Antibody Fv variants against an SCP2 domain-containing protein

The target is an SCP2 domain-containing protein: MFWSVTTGSYLKLNPTEAVKDPSIFKVARLFKILEGAMQDDKDNLIEKVRGIYCFKVKNSEGKEGMWIINAKTGRGSVVYNGKEKPDVTFIMKDEDVVDLISGKLNPQKAFFQGKIKIQGNMGLALKLTELQKRASTRIEELKAKL

The starting Fv, with each chain numbered sequentially: VH: QVQLQESGPGLVKPSETLSLTCTVSGFSISSYFLHWVRQAPGKGLEWLGVIFKNGRTYYNTPFTSRLTISVDTSKNQFSLKLSSVTAADTAVYYCARQDDEAFDHWGQGTLVTVSS VL: EIVLTQSPDFQSVTPKEKVTITCRASQSVSNYLHWYQQKPDQSPKLLIKHASTPVSGIPSRFSGSGSGTDFTLTINSLEAEDAATYYCQQNVFVMITFGQGTKLEIK

Predicted structure:
């Protein structure tokens, strides 16, 4: 898998980011759970949210990763190093995203403490509670299968 | 022992700036989120905005162009300025402390009337 | 903006009866939903925080329940002193909103 730089398109050759392993980020598993929840969602989660989210995440080693979460069109998707233009971007530490999604971190405190930097549409930031609720339900479903 | 008290002019002319101060005692304002809320006569509660000790604020959308909230930690006070007022800004103004995501203590409120 | 819609707007109630007030959020607020009581000419007073946790000093007849979008405040034997307006409030992020209020009158 790779792309070429000859036409300015990565479709032909090897983009450097394509070989990066997202599993070094604690949040990667949660984003996979969220993708499954969106795509199986019969509660019209996409209709309720209608936004494209970007999470820029730094782990404890200073490594950076990025996820594009499309909760706007189709059945939804979560793409590591995705190319879609986001409506809102969250810049956070890996642990803080995990704590936010799991409900351990209050979003308001995180914002005022500087743990969340937000660029773009603040109205869509409010709709994170819809995404978090669905992810939490999915986690409970997965635990019940064990 | 936790007390908040609003003070300021009760009458403000249209187009002028409404200015209020909340003086607190029994706690340090540097430890809490602090809010302004208002209530027009016979109406419900309307949140105006919040301030944290580092000066970071967030304002309710209709007020973003007219509202300034500031803090003076050395005086244990925070304040509200609302510019270009009209009769629609006539209300009782409350300051409130947030503890654990809820507003656990409120001032007694002060009525501000906007009238020519 | 998260809209909180209370029901009913107004209720005339007899002492000793059970009263139920509902608050519905336009999107999930998890448990970041709080209830306030405001008696005439007084400032609001916090009753219940995080949907169901009574604050210290609140009479045991007050209770709250719910999570997500649907919340209930219950008064389990109304006293005359409970005549007031009740507000729900969400504080899930940076934009705070209140419900429109529910006014309870005696009789």
């Amino acid at each position: 898998m790779f792309w070429s730089v000859t036409t300015g398109s990565y479709l032909k050759l090897n983009p450097t980011e394509a070989v990066k392993d997202p599993s070094i980020f604690k949040v990667a598993r949660l984003f996979k759970i969220l993708e499954g929840a969106m795509q199986d969602d019969k509660d019209n989660l996409i209709e309720k949210v209608r936004g494209i989210y970007c999470f820029k995440v730094k782990n404890s080693e200073g490594k950076e990763g990025m996820w594009i979460i499309n909760a706007k069109t189709g059945r939804g998707s979560v793409v590591y190093n995705g190319k879609e233009k986001p409506d809102v971007t969250f810049i956070m530490k890996d642990e803080d995203v995990v704590d936010l999604i799991s409900g351990k971190l209050n979003p308001q405190k995180a914002f005022f403490q500087g743990k969340i930097k937000i660029q773009g549409n603040m109205g869509l930031a409010l709709k994170l509670t819809e995404l978090q609720k669905r992810a939490s339900t999915r986690i409970e479903e997965l635990k019940a299968k064990l | 022992q936790v007390q908040l008290q609003e003070s300021g002019p009760g009458l403000v002319k249209p187009s002028e700036t409404l200015s209020l101060t909340c003086t607190v005692s029994g706690f340090s304002i540097s430890s809490y989120f602090l809010h302004w809320v208002r209530q027009a006569p016979g109406k419900g509660l309307e949140w105006l905005g919040v301030i944290f000790k580092n000066g970071r604020t967030y304002y309710n959308t209709p007020f973003t162009s007219r509202l300034t909230i500031s803090v003076d930690t050395s005086k244990n006070q925070f304040s509200l300025k609302l510019s270009s007022v009209t009769a629609a800004d006539t209300a009782v103004y409350y300051c409130a402390r947030q503890d654990d995501e809820a507003f656990d203590h409120w001032g007694q409120g002060t009525l501000v009337t906007v009238s020519s | 903006e998260i809209v909180l819609t209370q029901s009913p707007d107004f209720q005339s109630v007899t002492p000793k009866e059970k009263v139920t007030i509902t608050c519905r959020a336009s999107q999930s607020v998890s448990n970041y939903l709080h209830w306030y009581q405001q008696k005439p000419d007084q400032s609001p007073k916090l009753l219940i925080k995080h949907a169901s946790t009574p604050v210290s000093g609140i009479p045991s007849r007050f209770s709250g329940s719910g999570s997500g979008t649907d919340f209930t405040l219950t008064i389990n034997s109304l006293e005359a002193e409970d005549a007031a307006t009740y507000y729900c409030q969400q504080n899930v992020f940076v934009m705070i909103t209140f419900g429109q209020g529910t006014k309870l009158e005696i009789k």

Every structure and outcome here reflects a computed view of the interface rather than a laboratory measurement.

1. VH Tyr58Phe + VL Phe93Ile is predicted to impair binding severely. In the starting Fv, VH Tyr58 rests against target Met122, while VL Phe93 sits among target Pro107, Phe111, Ile118, Ala125 and Leu126 and makes a backbone hydrogen bond to target Gln108. The variant cannot be placed reliably. Isoleucine may fill that hydrophobic patch poorly, but the two replacements are not separated here.

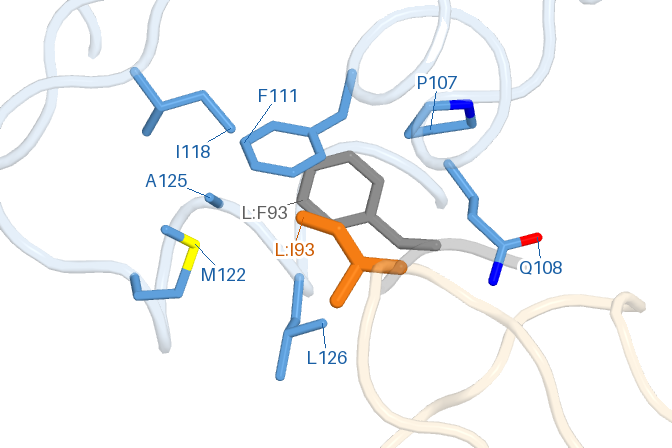
VL Phe93Ile, with the old side chain in gray, the new one in orange, and target residues including Pro107, Phe111 and Leu126 in blue. Each close-up shows one of several predicted models, with close polar atoms joined by dashes; the text goes by what most predictions agree on, which may be fewer bonds.

2. With VL Phe93Tyr alone, predicted affinity falls sharply, and no dependable binding mode emerges. Tyrosine adds only a hydroxyl, so the likely problem is that the nonpolar patch around the ring lacks either room or a partner for it.

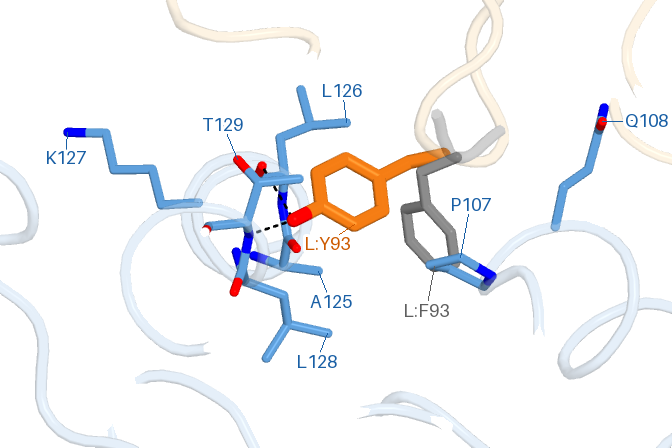
VL Phe93Tyr near target Pro107, Ala125, Leu126 and Thr129.

3. VH Val50Ala is computed to be unfavorable. This CDR-H2 valine lies against target Phe112, whereas alanine keeps no consistent contact. Removing two methyl groups probably leaves the side chain too short to reach the ring.

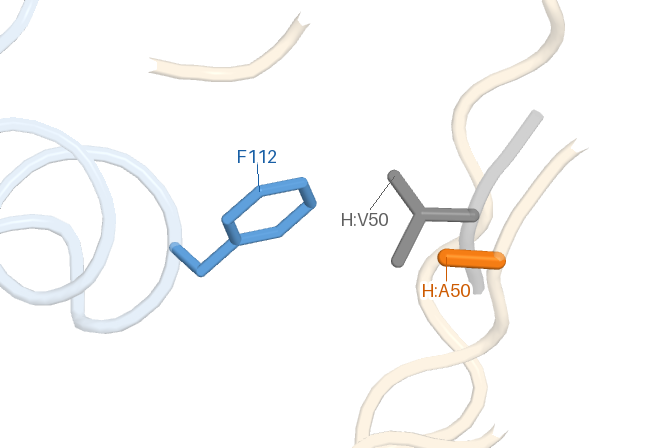
VH Val50Ala beside target Phe112.

4. VH Thr57Ala + VH Glu101Asp is predicted to diminish binding. Thr57 in CDR-H2 only grazes target Phe112, and Glu101 in CDR-H3 hydrogen-bonds to target Asn106. The variant's placement is too uncertain to show new contacts, and neither replacement can be blamed individually.

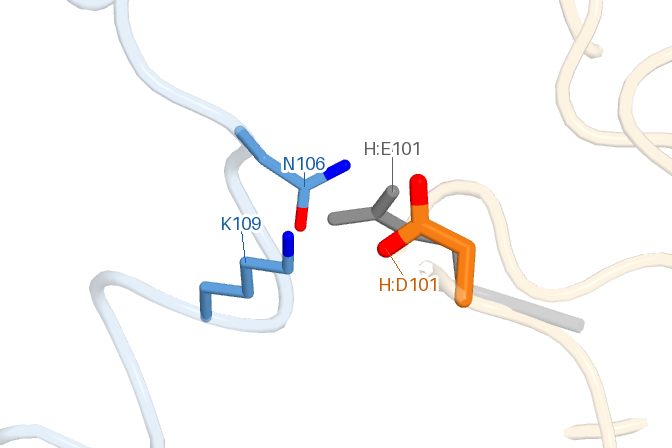
VH Glu101Asp with target Asn106 and Lys109.

5. VH Asn54Tyr is predicted to be tolerated, with no clear gain. The CDR-H2 asparagine just brushes target Phe112, and tyrosine finds no lasting partner, so the added ring seems to go unused. The starting Fv remains the current lead.

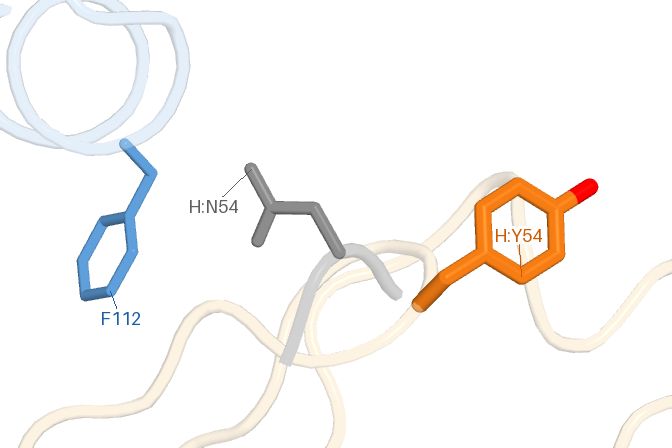
VH Asn54Tyr and target Phe112.

6. VH Phe52Val is predicted to improve binding, and this variant becomes the current lead. Both side chains contact target Phe112 from CDR-H2. Elsewhere, VH Asp100 gains a salt bridge to target Lys109, and VL Tyr32 and Asn91 settle against target Asn106 and Gln108, respectively. VH Arg56 loses its contacts with target Phe111 and Phe112, and VL Gln27 eases off target Lys127. The smaller hydrophobic residue may let the neighboring loops seat more comfortably.

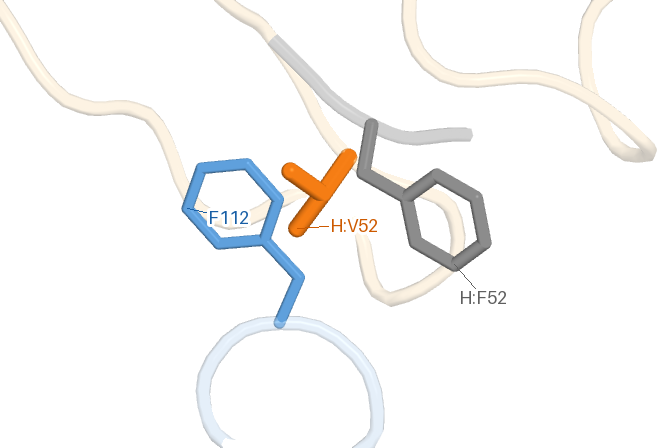
VH Phe52Val next to target Phe112.

7. Predicted affinity rises with VH Phe33Asn + VL Ser28Arg, and both are carried forward. In CDR-H1, asparagine retains only a trace of the phenylalanine's contact with target Phe112. In CDR-L1, serine merely skims target Thr129, Glu130 and Lys133, while arginine lies along all three and bonds to Thr129 through its backbone. VH Asn54 gains a hydrogen bond to the target Phe112 backbone, though VL Gln27 and Val92 lose hydrogen bonds. Arginine's reach may outweigh the nearby positive charge of target Lys133, but either replacement could be responsible.

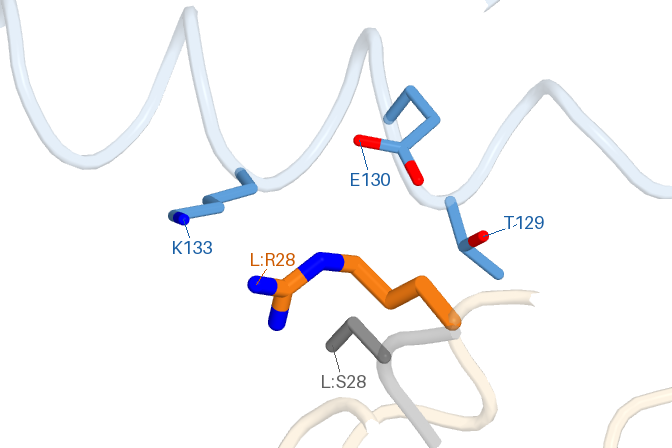
VL Ser28Arg alongside target Thr129, Glu130 and Lys133.

8. VH Asn33Gln leaves predicted affinity about the same and is not kept. The longer amide makes fuller contact with target Phe112, which suggests that simply reaching the ring from here adds little.

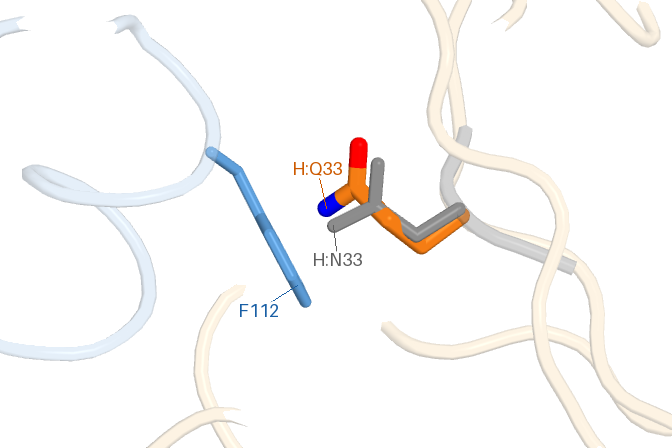
VH Asn33Gln near target Phe112.

9. VH Glu101Leu is predicted to be damaging. Leucine still touches target Asn106 but cannot make glutamate's hydrogen bond to it. A regained backbone bond between VL Val92 and target Gln108 apparently fails to compensate, pointing to a need for a polar partner at Asn106.

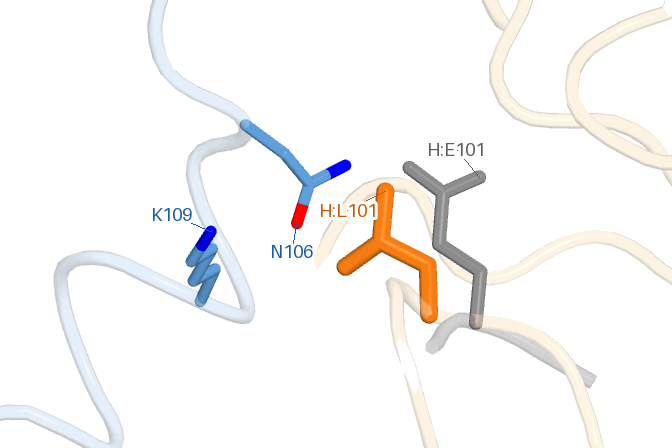
VH Glu101Leu with target Asn106 and Lys109.

10. VH Val50Thr + VH Tyr58Glu is computed to be strongly unfavorable. In the current lead, Val50 lightly touches target Phe112, and Tyr58 leans on target Phe111 and Phe112. The variant has no trustworthy placement. Both replacements bring polarity to an aromatic surface, a plausible cost that cannot be divided between them.

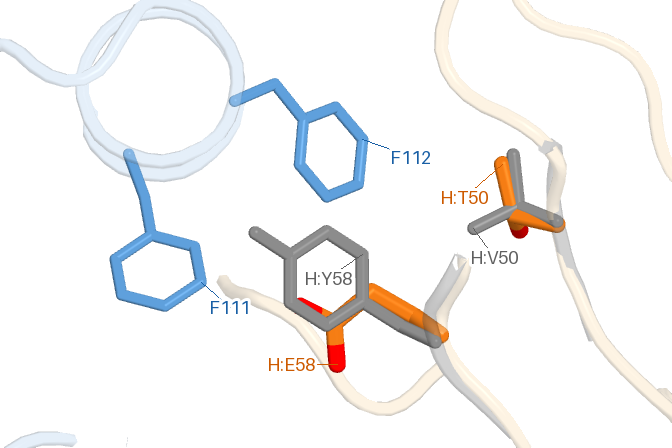
VH Val50Thr + VH Tyr58Glu, laid onto the earlier design's pose, with target Phe111 and Phe112.

11. Predicted affinity falls with VH Val52Phe + VL Gln27Tyr. The restored phenylalanine reaches target Phe111 and Gly114 as well as Phe112. In CDR-L1, tyrosine replaces glutamine's glancing contacts by resting on target Leu126 and hydrogen-bonding to target Glu130. The Fv also shifts, gaining some contacts but losing those of VH Asn54 and Tyr58 with target Phe112, and the hydrogen bond from VH Gln98 to target Gln108. As variant 6 suggests, bulk at VH 52 may disturb the wider fit, although the tyrosine could contribute too.

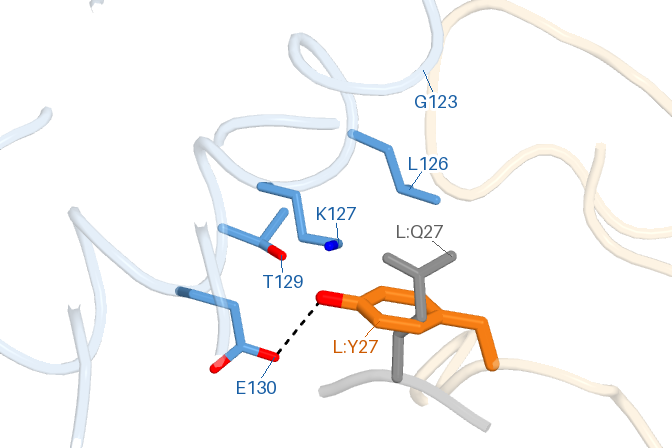
VL Gln27Tyr near target Leu126, Lys127 and Glu130.

12. VH Val50Pro + VL Ser30Phe is predicted to diminish binding greatly. Both original residues make only marginal contact, Val50 with target Phe112 and Ser30 with target Thr129 and Gln132. The variant's binding mode is unresolved, so contacts do not explain the drop. Proline might distort the start of CDR-H2, or phenylalanine might crowd the target helix.

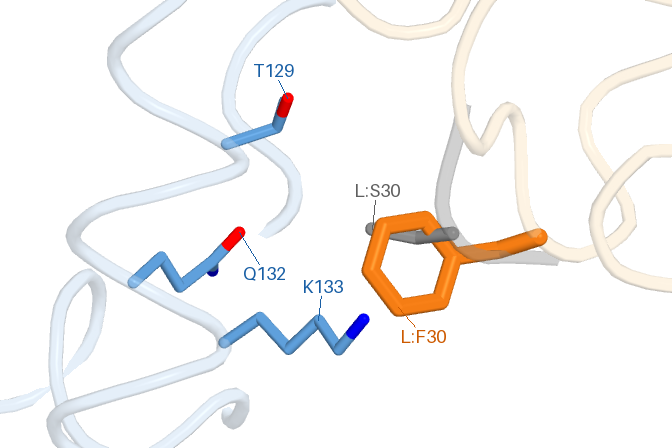
VL Ser30Phe with target Thr129, Gln132 and Lys133.

13. VL Val92His + VL Phe93Asn is predicted to be highly damaging. In CDR-L3, Val92 has only light contacts, while Phe93 nestles among target Pro107, Phe111, Ile118, Met122 and Leu126. No convincing complex is obtained for the variant. A small amide is probably a poor substitute for that ring, consistent with variants 1 and 2, though histidine's share is unknown.

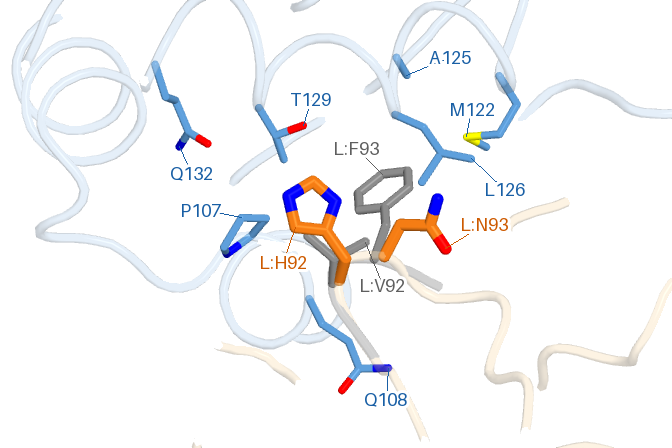
VL Val92His + VL Phe93Asn, laid onto the earlier design's pose, near target Pro107, Gln108, Met122 and Leu126.

14. VH Glu101Asp alone is predicted to boost binding and joins the current lead. Both acids hydrogen-bond to target Asn106, so the contacts do not account for the gain; perhaps the shorter side chain gives up less flexibility to make the bond. The loss in variant 4 may therefore reflect VH Thr57Ala or the different surrounding sequence.

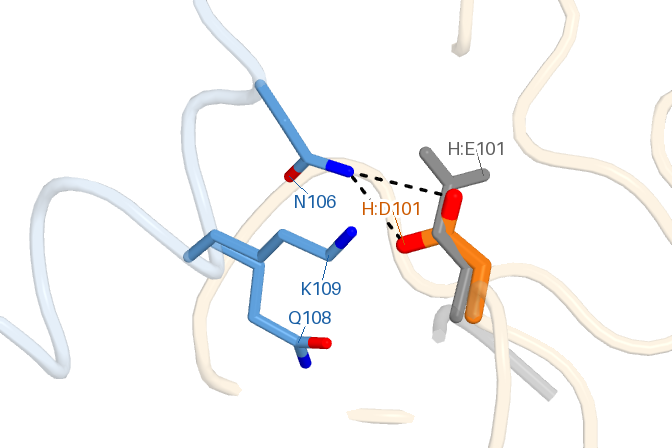
VH Glu101Asp beside target Asn106, Gln108 and Lys109.

15. With VH Asp101Asn + VL Tyr32Ser, predicted affinity falls steeply. Asp101 bonds to target Asn106, and Tyr32 in CDR-L1 covers target Asn106 and Pro107. The variant cannot be positioned with confidence. Removing a charge and a ring together may undermine this part of the site from two sides.

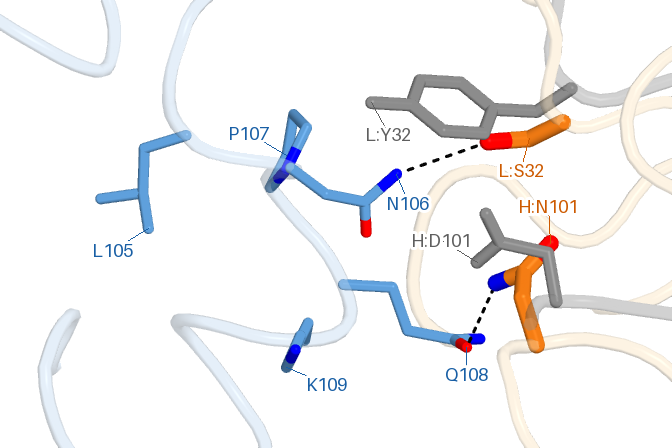
VH Asp101Asn + VL Tyr32Ser around target Leu105 through Lys109.

16. VL Tyr32Phe is predicted to impair binding. Phenylalanine keeps the contacts with target Asn106 and Pro107, so they offer no explanation. The hydroxyl seems to matter, even without an identified hydrogen bond to the target.

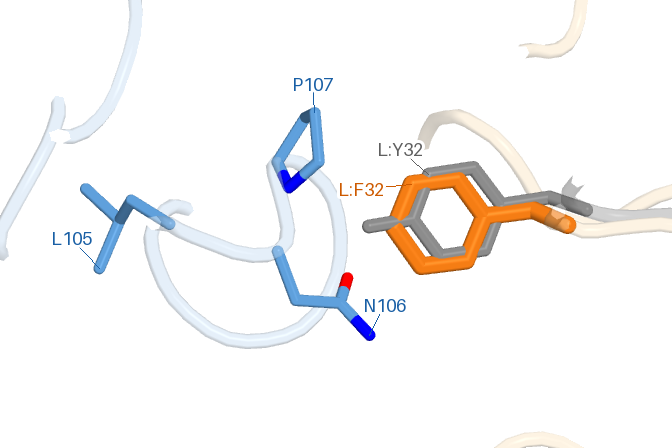
VL Tyr32Phe with target Leu105, Asn106 and Pro107.

17. VH Tyr58Pro + VL Val92Arg is computed to be very unfavorable. Proline still meets target Phe112 but drops tyrosine's contact with Phe111. Arginine engages more than valine does, lying against target Thr129 and bonding to the target Leu126 backbone. VH Val50 and Arg56 also gain contacts, while VL Arg28 loses target Glu130. The lost ring, a strained CDR-H2 or crowding by arginine could each outweigh the additions.

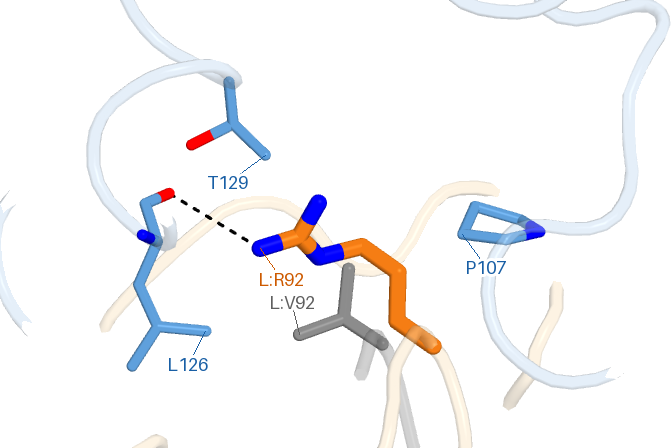
VL Val92Arg near target Pro107, Leu126 and Thr129.

The best design overall is variant 14, which carries VH Phe33Asn + VH Phe52Val + VH Glu101Asp + VL Ser28Arg. It is predicted to bind far better than the starting Fv, with a confidently modelled interface.

Its sequence: VH: QVQLQESGPGLVKPSETLSLTCTVSGFSISSYNLHWVRQAPGKGLEWLGVIVKNGRTYYNTPFTSRLTISVDTSKNQFSLKLSSVTAADTAVYYCARQDDDAFDHWGQGTLVTVSS VL: EIVLTQSPDFQSVTPKEKVTITCRASQRVSNYLHWYQQKPDQSPKLLIKHASTPVSGIPSRFSGSGSGTDFTLTINSLEAEDAATYYCQQNVFVMITFGQGTKLEIK

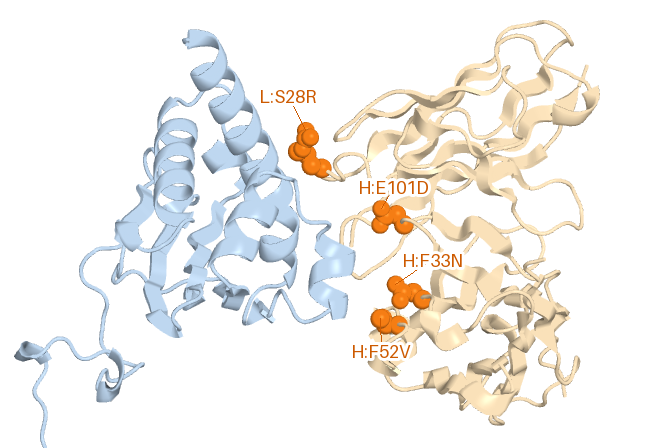
The final complex, with the target in pale blue, the binder in pale orange, and side chains that differ from the start as orange spheres.

For this target, the predictions favor a hydrophobic center with polar contacts around it. Phenylalanine at VL 93 fits the patch formed by target Pro107, Phe111, Ile118, Met122 and Leu126, and every variant replacing it fares much worse. VH Tyr58 and VL Val94 cover target Phe111 and Phe112. Nearby, valine is preferred to alanine at VH 50 and to phenylalanine at VH 52.

Around target Asn106, the predictions favor aspartate at VH 101 and tyrosine at VL 32, while VH Gln98 and VL Asn91 supply amides that hydrogen-bond to target Gln108. Arginine at VL 28 lies along the target helix from Thr129 to Lys133, although its benefit is seen only together with VH Asn33. The predictions argue against leucine at VH 101 and, on the evidence of paired replacements, against proline or added polarity at VH 50 and 58. Extra contacts from a larger side chain do not by themselves make a better predicted binder.